# Mutating a nanobody against a bacterial isomerase

The target was the bacterial (4S)-4-hydroxy-5-phosphonooxypentane-2,3-dione isomerase.

Target sequence: MYAVTVRFEINPETADAFLDLMRQNARASVRDEPGCHQFDVCTDADRPGEVFLYEIYDDRAAFEAHLTTAHFISFEAASAPFVSDKQVQCFARVDQ

Starting nanobody, numbered sequentially along the chain: QVQLQESGGGLVQAGGSLRLSCAASGSISSIVIMGWYRQAPGKQRELVAHSPEDGRIEYADSVKGRFTISRDNAKNTVYLQMNSLKPEDTAVYYCNAIVFDSNGGYDRYWGQGTQVTVSS

Co-folded model of the target and the binder:
Amino acid sequence: MYAVTVRFEINPETADAFLDLMRQNARASVRDEPGCHQFDVCTDADRPGEVFLYEIYDDRAAFEAHLTTAHFISFEAASAPFVSDKQVQCFARVDQ
Amino acid sequence: QVQLQESGGGLVQAGGSLRLSCAASGSISSIVIMGWYRQAPGKQRELVAHSPEDGRIEYADSVKGRFTISRDNAKNTVYLQMNSLKPEDTAVYYCNAIVFDSNGGYDRYWGQGTQVTVSS
């Protein structure tokens, strides 16, 4: 299993619009990508400008395939105006 | 940073062929995936083909058997050989590169695009 974490900083005043786009991307990823097993969208009411993603893929190649999907490229383009920072980390080992 | 320059687009009759080229410059020793996307008017940008470093080549179903992606690592160049072209292949074709950093993050780069027009 290959894990990907993403931390977004977004404008809290437009967070609902961002989260709508993110939920569409998350649902499409699990639905349409055979190599995507989990795509969690995490928020906390005490930190309304933060969104955290926890994503699980078969392997690095499956994550690379995710980056080429139409739903991800559309998400990237549509969400860019809402995002002030994005930090991605990948983990080659997942002990469950 | 990576800069991408496409070439080889143009006007061609249905059934014809074109070869697109995309030359990468800059910090190119770390490019993991190179590929081609296309965008027709009123449509989303879609994957045509990608060639990752590990050799797992992927094509869109609509181009399988007609298009061939290849890389020349000595020239830091990716090619798209397009055969048996159809009017439906008319689009702007974009070169794309993905570079992973040592922390597992990534950066995506796009070329300016090259117009391919297939007349009936």

Every structure and binding effect here was computed rather than measured, so even the plausible ones remain predictions.

## Design 1: Positions 54 and 106

The first design paired D to S at position 54, in CDR2, with Y to R at position 106, in CDR3. Predicted binding was sharply reduced. The nanobody's D54 had made no lasting contact, but its Y106 had rested against the target's F63, L67, F72 and V88 and hydrogen-bonded to E76 and K86.

The mutant could not be placed reliably on the target. A charged arginine seems a poor substitute for a ring among hydrophobic residues, though the two mutations were not separated. The starting nanobody remained the parent sequence, the best so far and the basis for the next design.

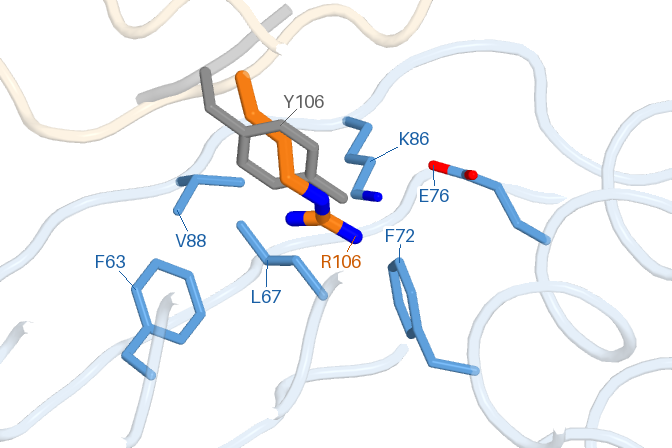
Y to R at position 106 beside target F63, L67, F72, E76, K86 and V88, with the old side chain in gray, the new one in orange and the target's residues in blue. In every panel, a dashed line is a polar contact in that particular model; a bond that most other predictions lack is treated as absent in the text.

## Design 2: Position 106

With Y to A at position 106 alone, the nanobody came out behind in the prediction. Alanine removed both the ring that lay against the target's hydrophobic patch and the hydroxyl suited to its E76 and K86. No convincing complex emerged, suggesting that this tyrosine helped anchor CDR3. The mutation was dropped.

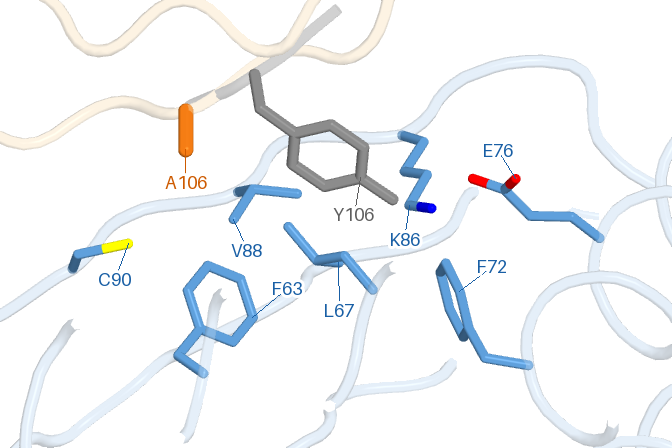
Y to A at position 106, with target F63, L67, F72, E76, K86, V88 and C90.

## Design 3: Position 108

R to V at position 108, also in CDR3, gave a predicted loss. The arginine had formed a salt bridge with the target's E76 and a hydrogen bond to the backbone of its L67. Valine could do neither, and simply leaned on target F72 and E76.

The nanobody also shifted. Its I33 left target E64, its F100 left target F63, and its Y106 lost the hydrogen bond to target E76. The arginine, which was kept, may therefore have helped position the wider interface.

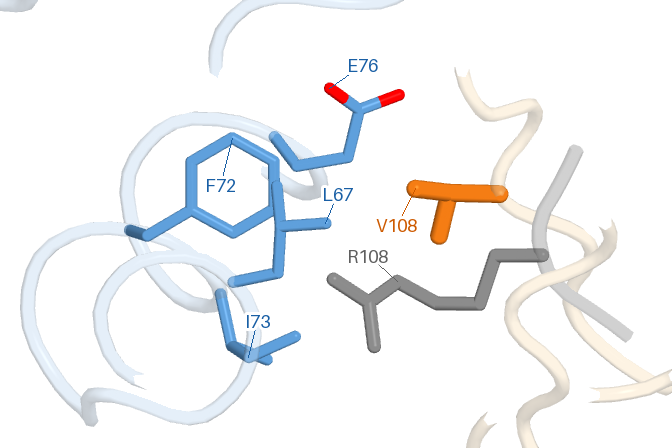
R to V at position 108, with target L67, F72, I73 and E76.

## Design 4: Positions 34 and 58

Combining M to I at position 34, in CDR1, with E to N at position 58, in CDR2, left predicted binding essentially unchanged. Neither residue at 34 engaged the target consistently. The nanobody's E58 had only grazed target A65, and asparagine gave up that marginal contact. With so little at stake, a neutral result made sense, and the parent sequence stood.

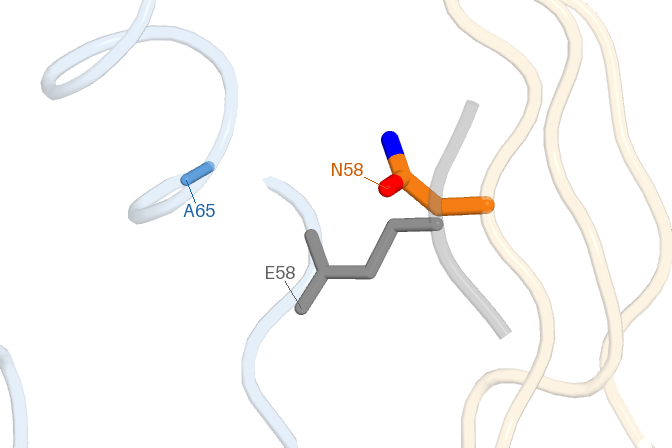
E to N at position 58, with target A65.

## Design 5: Positions 100 and 108

F to D at position 100 together with R to S at position 108 made the nanobody far less likely to bind, by the model. Its F100, in CDR3, had lain against the target's helical R60, F63, E64 and L67. Aspartate replaced that broad nonpolar surface with a negative charge, probably unwelcome near target E64, while serine could not replace the salt bridge at 108. The model found no dependable arrangement, and both mutations were discarded.

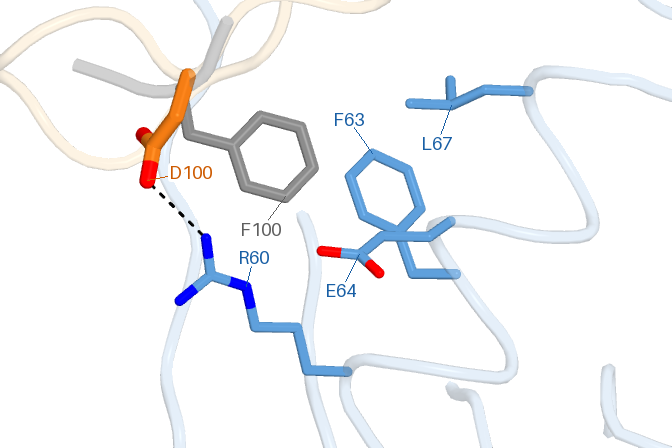
F to D at position 100, with target R60, F63, E64 and L67.

## Design 6: Position 108

Predicted binding was reduced by R to L at position 108. Leucine touched the target's E76 but offered neither a counter-charge nor a hydrogen bond to the backbone of target L67. As with valine, the nanobody's Y106 also lost its bond to target E76. Hydrophobic bulk apparently could not replace arginine's polar tip, so R108 stayed.

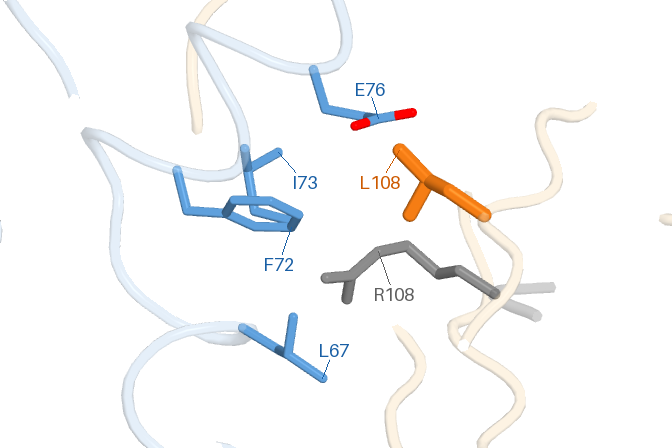
R to L at position 108, with target L67, F72, I73 and E76.

## Design 7: Positions 98 and 103

Two CDR3 mutations, I to L at position 98 and N to S at position 103, came out about level in the prediction. Leucine sat against the target's L67 as isoleucine had. Serine, like asparagine, only brushed the target strand at V88, Q89 and C90. The nanobody's F100 lost contact with target F63, with no evident net cost. Neither mutation was carried forward.

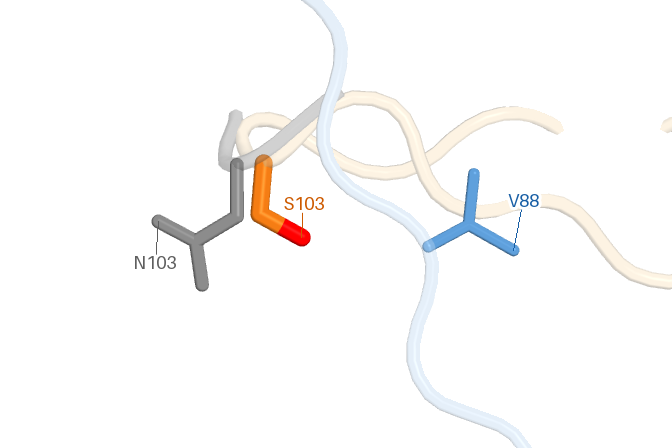
N to S at position 103, with target V88.

## Design 8: Positions 52 and 108

P to N at position 52, in CDR2, plus R to Y at position 108 produced a large predicted loss, and the pair was rejected. The proline had scarcely reached target E64. Tyrosine at 108 could donate a hydrogen bond but had no positive charge for target E76. That would fit the earlier results at 108, although the binding mode was uncertain and the mutation at 52 may have contributed.

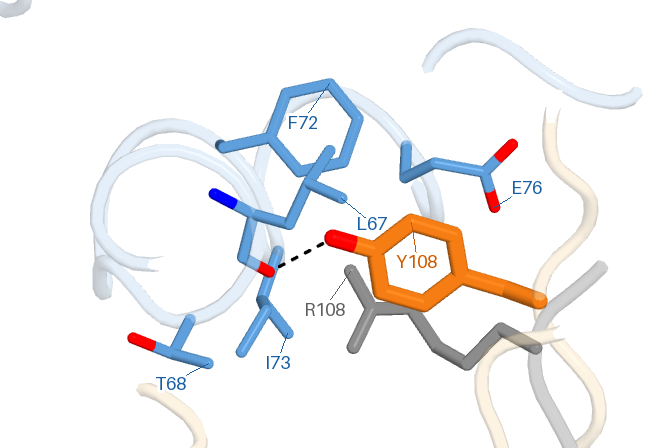
R to Y at position 108, with target L67, T68, F72, I73 and E76.

## Design 9: Position 105

After G to V at position 105, the nanobody was less likely to bind, by the model. This CDR3 glycine had made only glancing contact with target V88, and the mutant had no well-defined placement. Glycine allows backbone angles that branched valine resists, so the mutation may have distorted the loop just before the nanobody's Y106. Glycine was retained.

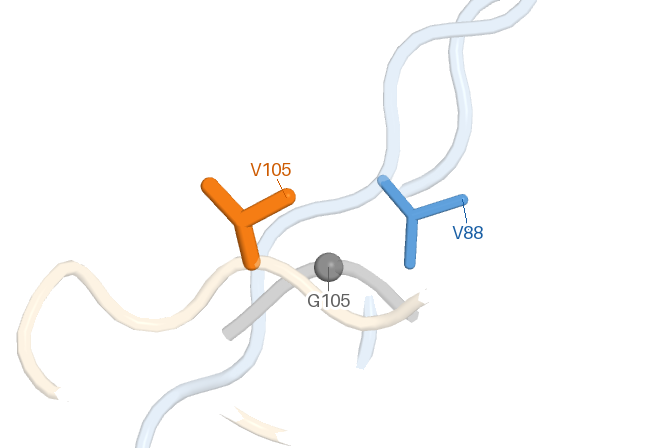
G to V at position 105, with target V88.

## Design 10: Positions 100 and 106

A design with F to V at position 100 and Y to D at position 106 fell far behind in the prediction. It removed both rings that had shared the target's F63 and L67, and no credible complex was found. Valine offered less surface, and aspartate probably brought a negative charge near the target's hydrophobic patch and acidic E76. Either could have hurt, and neither was kept.

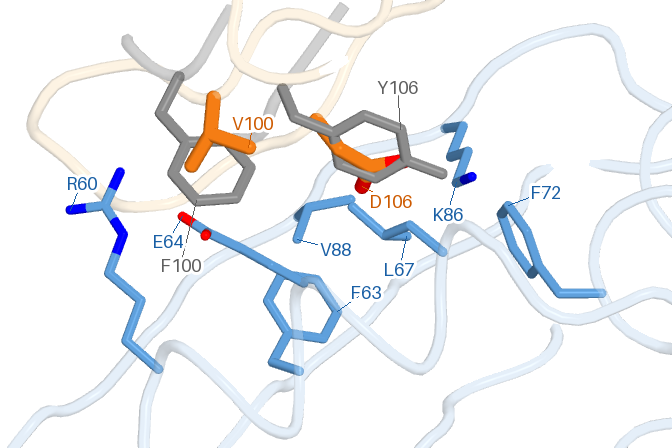
Y to D at position 106 and F to V at position 100, with target R60, F63, E64, L67, F72, K86 and V88.

## Design 11: Positions 54 and 106

D to G at position 54 with Y to Q at position 106 reduced predicted binding. Position 54 had been clear of the target, making 106 the likelier cause. Glutamine can form hydrogen bonds but lacks a ring to lay against target F63, L67 and F72. The model could not settle on a binding mode, and the parent sequence was unchanged.

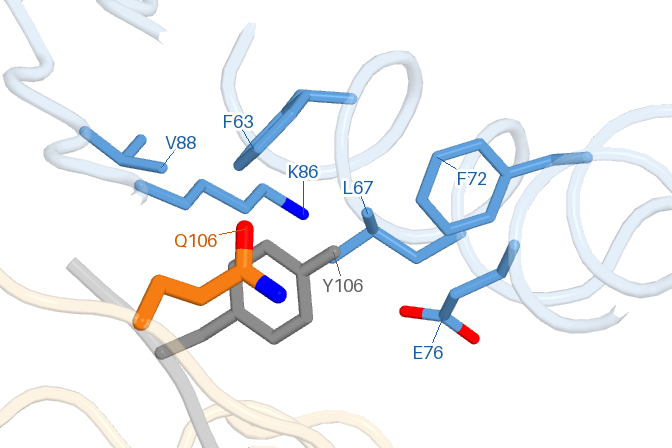
Y to Q at position 106, with target F63, L67, F72, E76, K86 and V88.

## Design 12: Positions 34 and 52

M to I at position 34, this time with P to T at position 52, improved predicted binding. Position 34 still made no sustained contact, and threonine only skimmed target E64, as proline had. The new interaction lay nearby, where the nanobody's R56 formed a salt bridge with target E64.

Replacing proline may have let CDR2 settle differently, but neither mutation was tested alone. Both entered the new parent sequence.

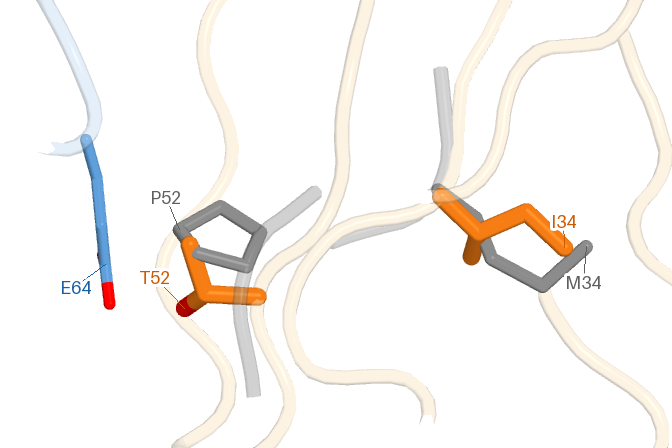
P to T at position 52 and M to I at position 34, with target E64.

## Design 13: Positions 98 and 103

I to L at position 98 and N to Y at position 103 together brought a predicted gain. Leucine preserved the contact with target L67. Where asparagine had hardly met the target's strand, tyrosine lay against Q89 and its backbone hydrogen-bonded to the backbone of C90.

Elsewhere, the framework residues Q44 and R45 gained contacts with target A70 and I73, respectively, and the nanobody's F100 traded target F63 for E64. The same leucine had appeared in the neutral design 7, which pointed toward the tyrosine without isolating it. Both mutations were carried forward.

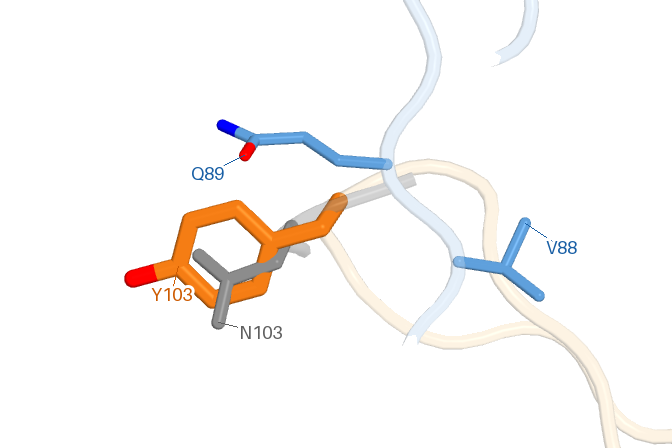
N to Y at position 103, with target V88 and Q89.

## Design 14: Position 103

Y to F at position 103 came out behind the updated parent sequence in the prediction. The backbone hydrogen bond to target C90 survived, but the contact with target Q89 did not. Only a hydroxyl had been removed, so that group may have helped seat the ring against the polar glutamine. Tyrosine stayed.

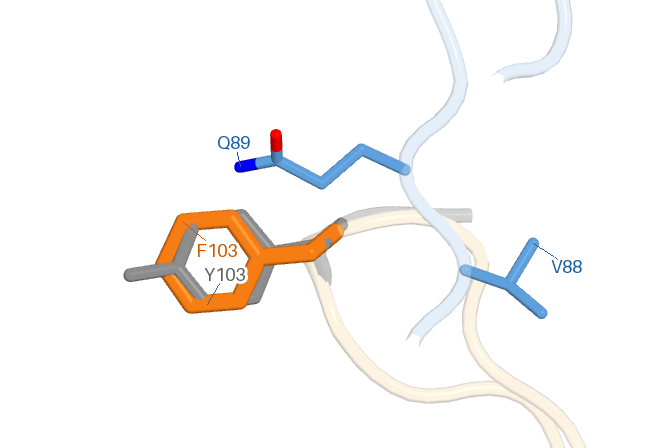
Y to F at position 103, with target V88 and Q89.

## Design 15: Positions 103 and 108

Predicted binding dropped steeply with Y to M at position 103 and R to Q at position 108. Methionine removed the ring that had met target Q89. Glutamine, shorter than arginine and neutral, could not reproduce the salt bridge to target E76, and arginine by now also rested against target I73. With no trustworthy complex, the loss could not be apportioned. Both mutations were set aside.

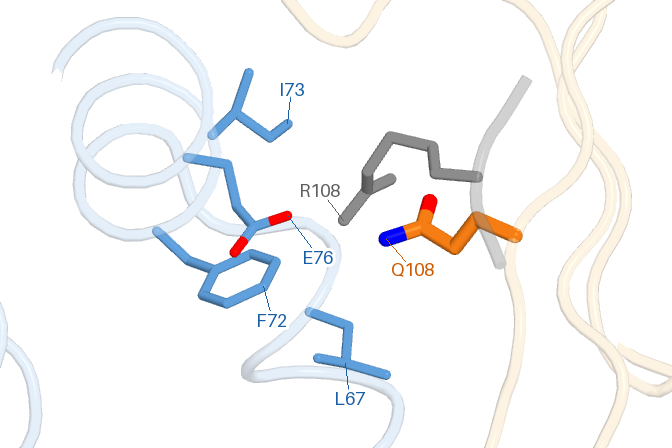
R to Q at position 108, with target L67, F72, I73 and E76.

## Design 16: Position 28

I to T at position 28, in CDR1, led to a predicted loss. Neither residue made persistent contact with the target, yet the nanobody's Y103 lost its contact with target Q89, and its G104 lost a backbone hydrogen bond to target R60. The isoleucine may have supported the loops from within, though the contacts did not show how. It was retained.

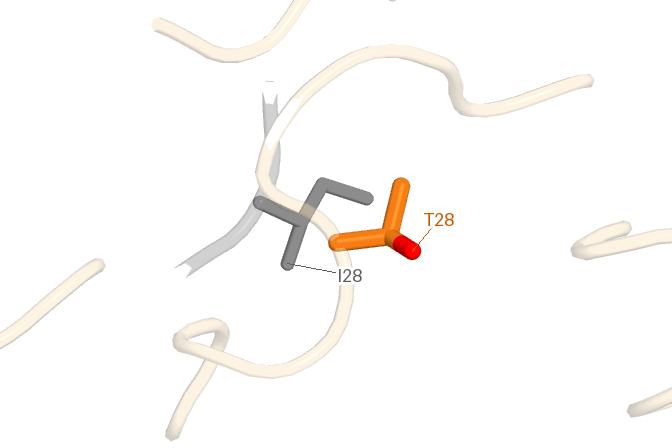
I to T at position 28, with no target residue close enough to draw.

## Design 17: Position 106

With Y to L at position 106, the nanobody was much less likely to bind, by the model, and its position on the target became uncertain. Leucine was hydrophobic, in keeping with target F63, L67 and F72, but had neither a flat ring nor a hydroxyl for target E76 and K86. Alongside the other substitutions here, this suggested that the site wanted tyrosine's combination of shape and polarity. The mutation was dropped.

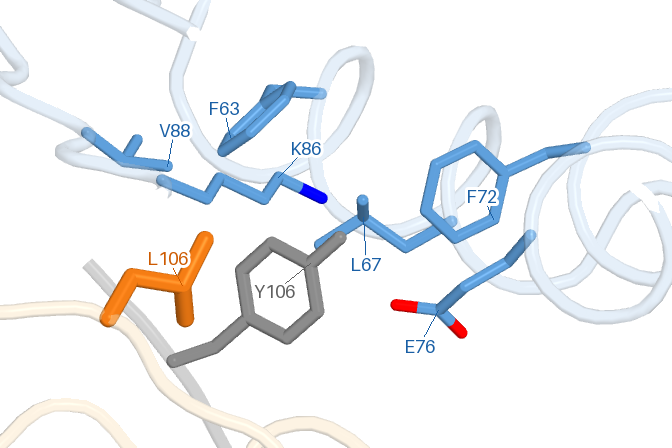
Y to L at position 106, with target F63, L67, F72, E76, K86 and V88.

## Design 18: Position 32

V to A at position 32, in CDR1, came out ahead in the prediction and joined the parent sequence. Neither side chain stayed in touch with the target, and no interactions were gained or lost elsewhere. A smaller residue might have eased crowding among the loops, but the contacts did not explain the gain.

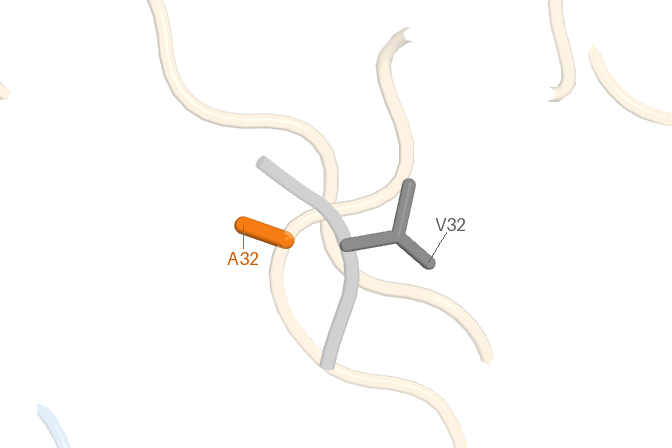
V to A at position 32, with no target residue close enough to draw.

## Design 19: Position 108

R to H at position 108 greatly reduced predicted binding and was not kept. Histidine preserved the hydrogen bond to the backbone of target L67, but lost the salt bridge to target E76 and the packing against I73 and E76.

The nanobody's F100 gained contact with target L67, while its Y103, G104 and Y106 lost interactions with target Q89, R60 and E76, respectively. Histidine is shorter than arginine and mostly neutral, and the backbone bond alone seemed insufficient.

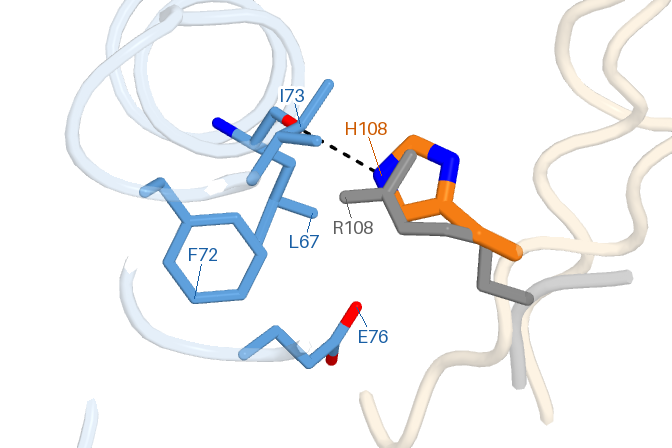
R to H at position 108, with target L67, F72, I73 and E76.

## What this target wants from a binder

Design 18 was the best overall, far ahead of the start in predicted binding and with a confidently modelled interface. It carried V to A at position 32, M to I at position 34, P to T at position 52, I to L at position 98 and N to Y at position 103.

Final nanobody: QVQLQESGGGLVQAGGSLRLSCAASGSISSIAIIGWYRQAPGKQRELVAHSTEDGRIEYADSVKGRFTISRDNAKNTVYLQMNSLKPEDTAVYYCNALVFDSYGGYDRYWGQGTQVTVSS

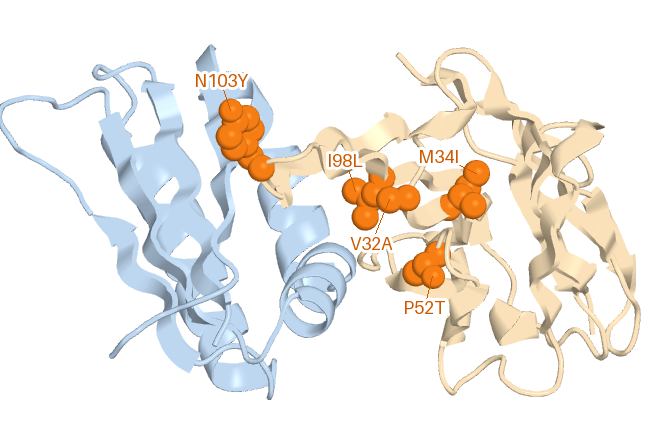
The whole final complex, with the target in pale blue, the nanobody in pale orange and side chains that differ from the start as orange spheres.

The predictions favored an interface led by CDR3. Position 106 wanted tyrosine, with a ring for target F63, L67 and F72 and a hydroxyl for E76 and K86. Position 108 wanted arginine's reach and positive charge, linking target E76 with the backbone of L67. Tyrosine was preferred at 103, where it met target Q89 and bonded through its backbone to C90.

Around these, the favored design kept leucine at 98 against target L67, phenylalanine at 100 against target E64, and glycine at 104 bonded to target R60. Position 100 was never mutated alone, so its requirements were less certain. The framework's Y37, Q44, R45, L47 and W110, none of them varied, covered the target's helical T68, A70, I73 and S74.

The predictions argued against replacing the nanobody's Y106 or R108, removing the hydroxyl at 103, or putting valine in place of G105. Even away from the interface, they favored keeping isoleucine at 28 and using the smaller alanine at 32.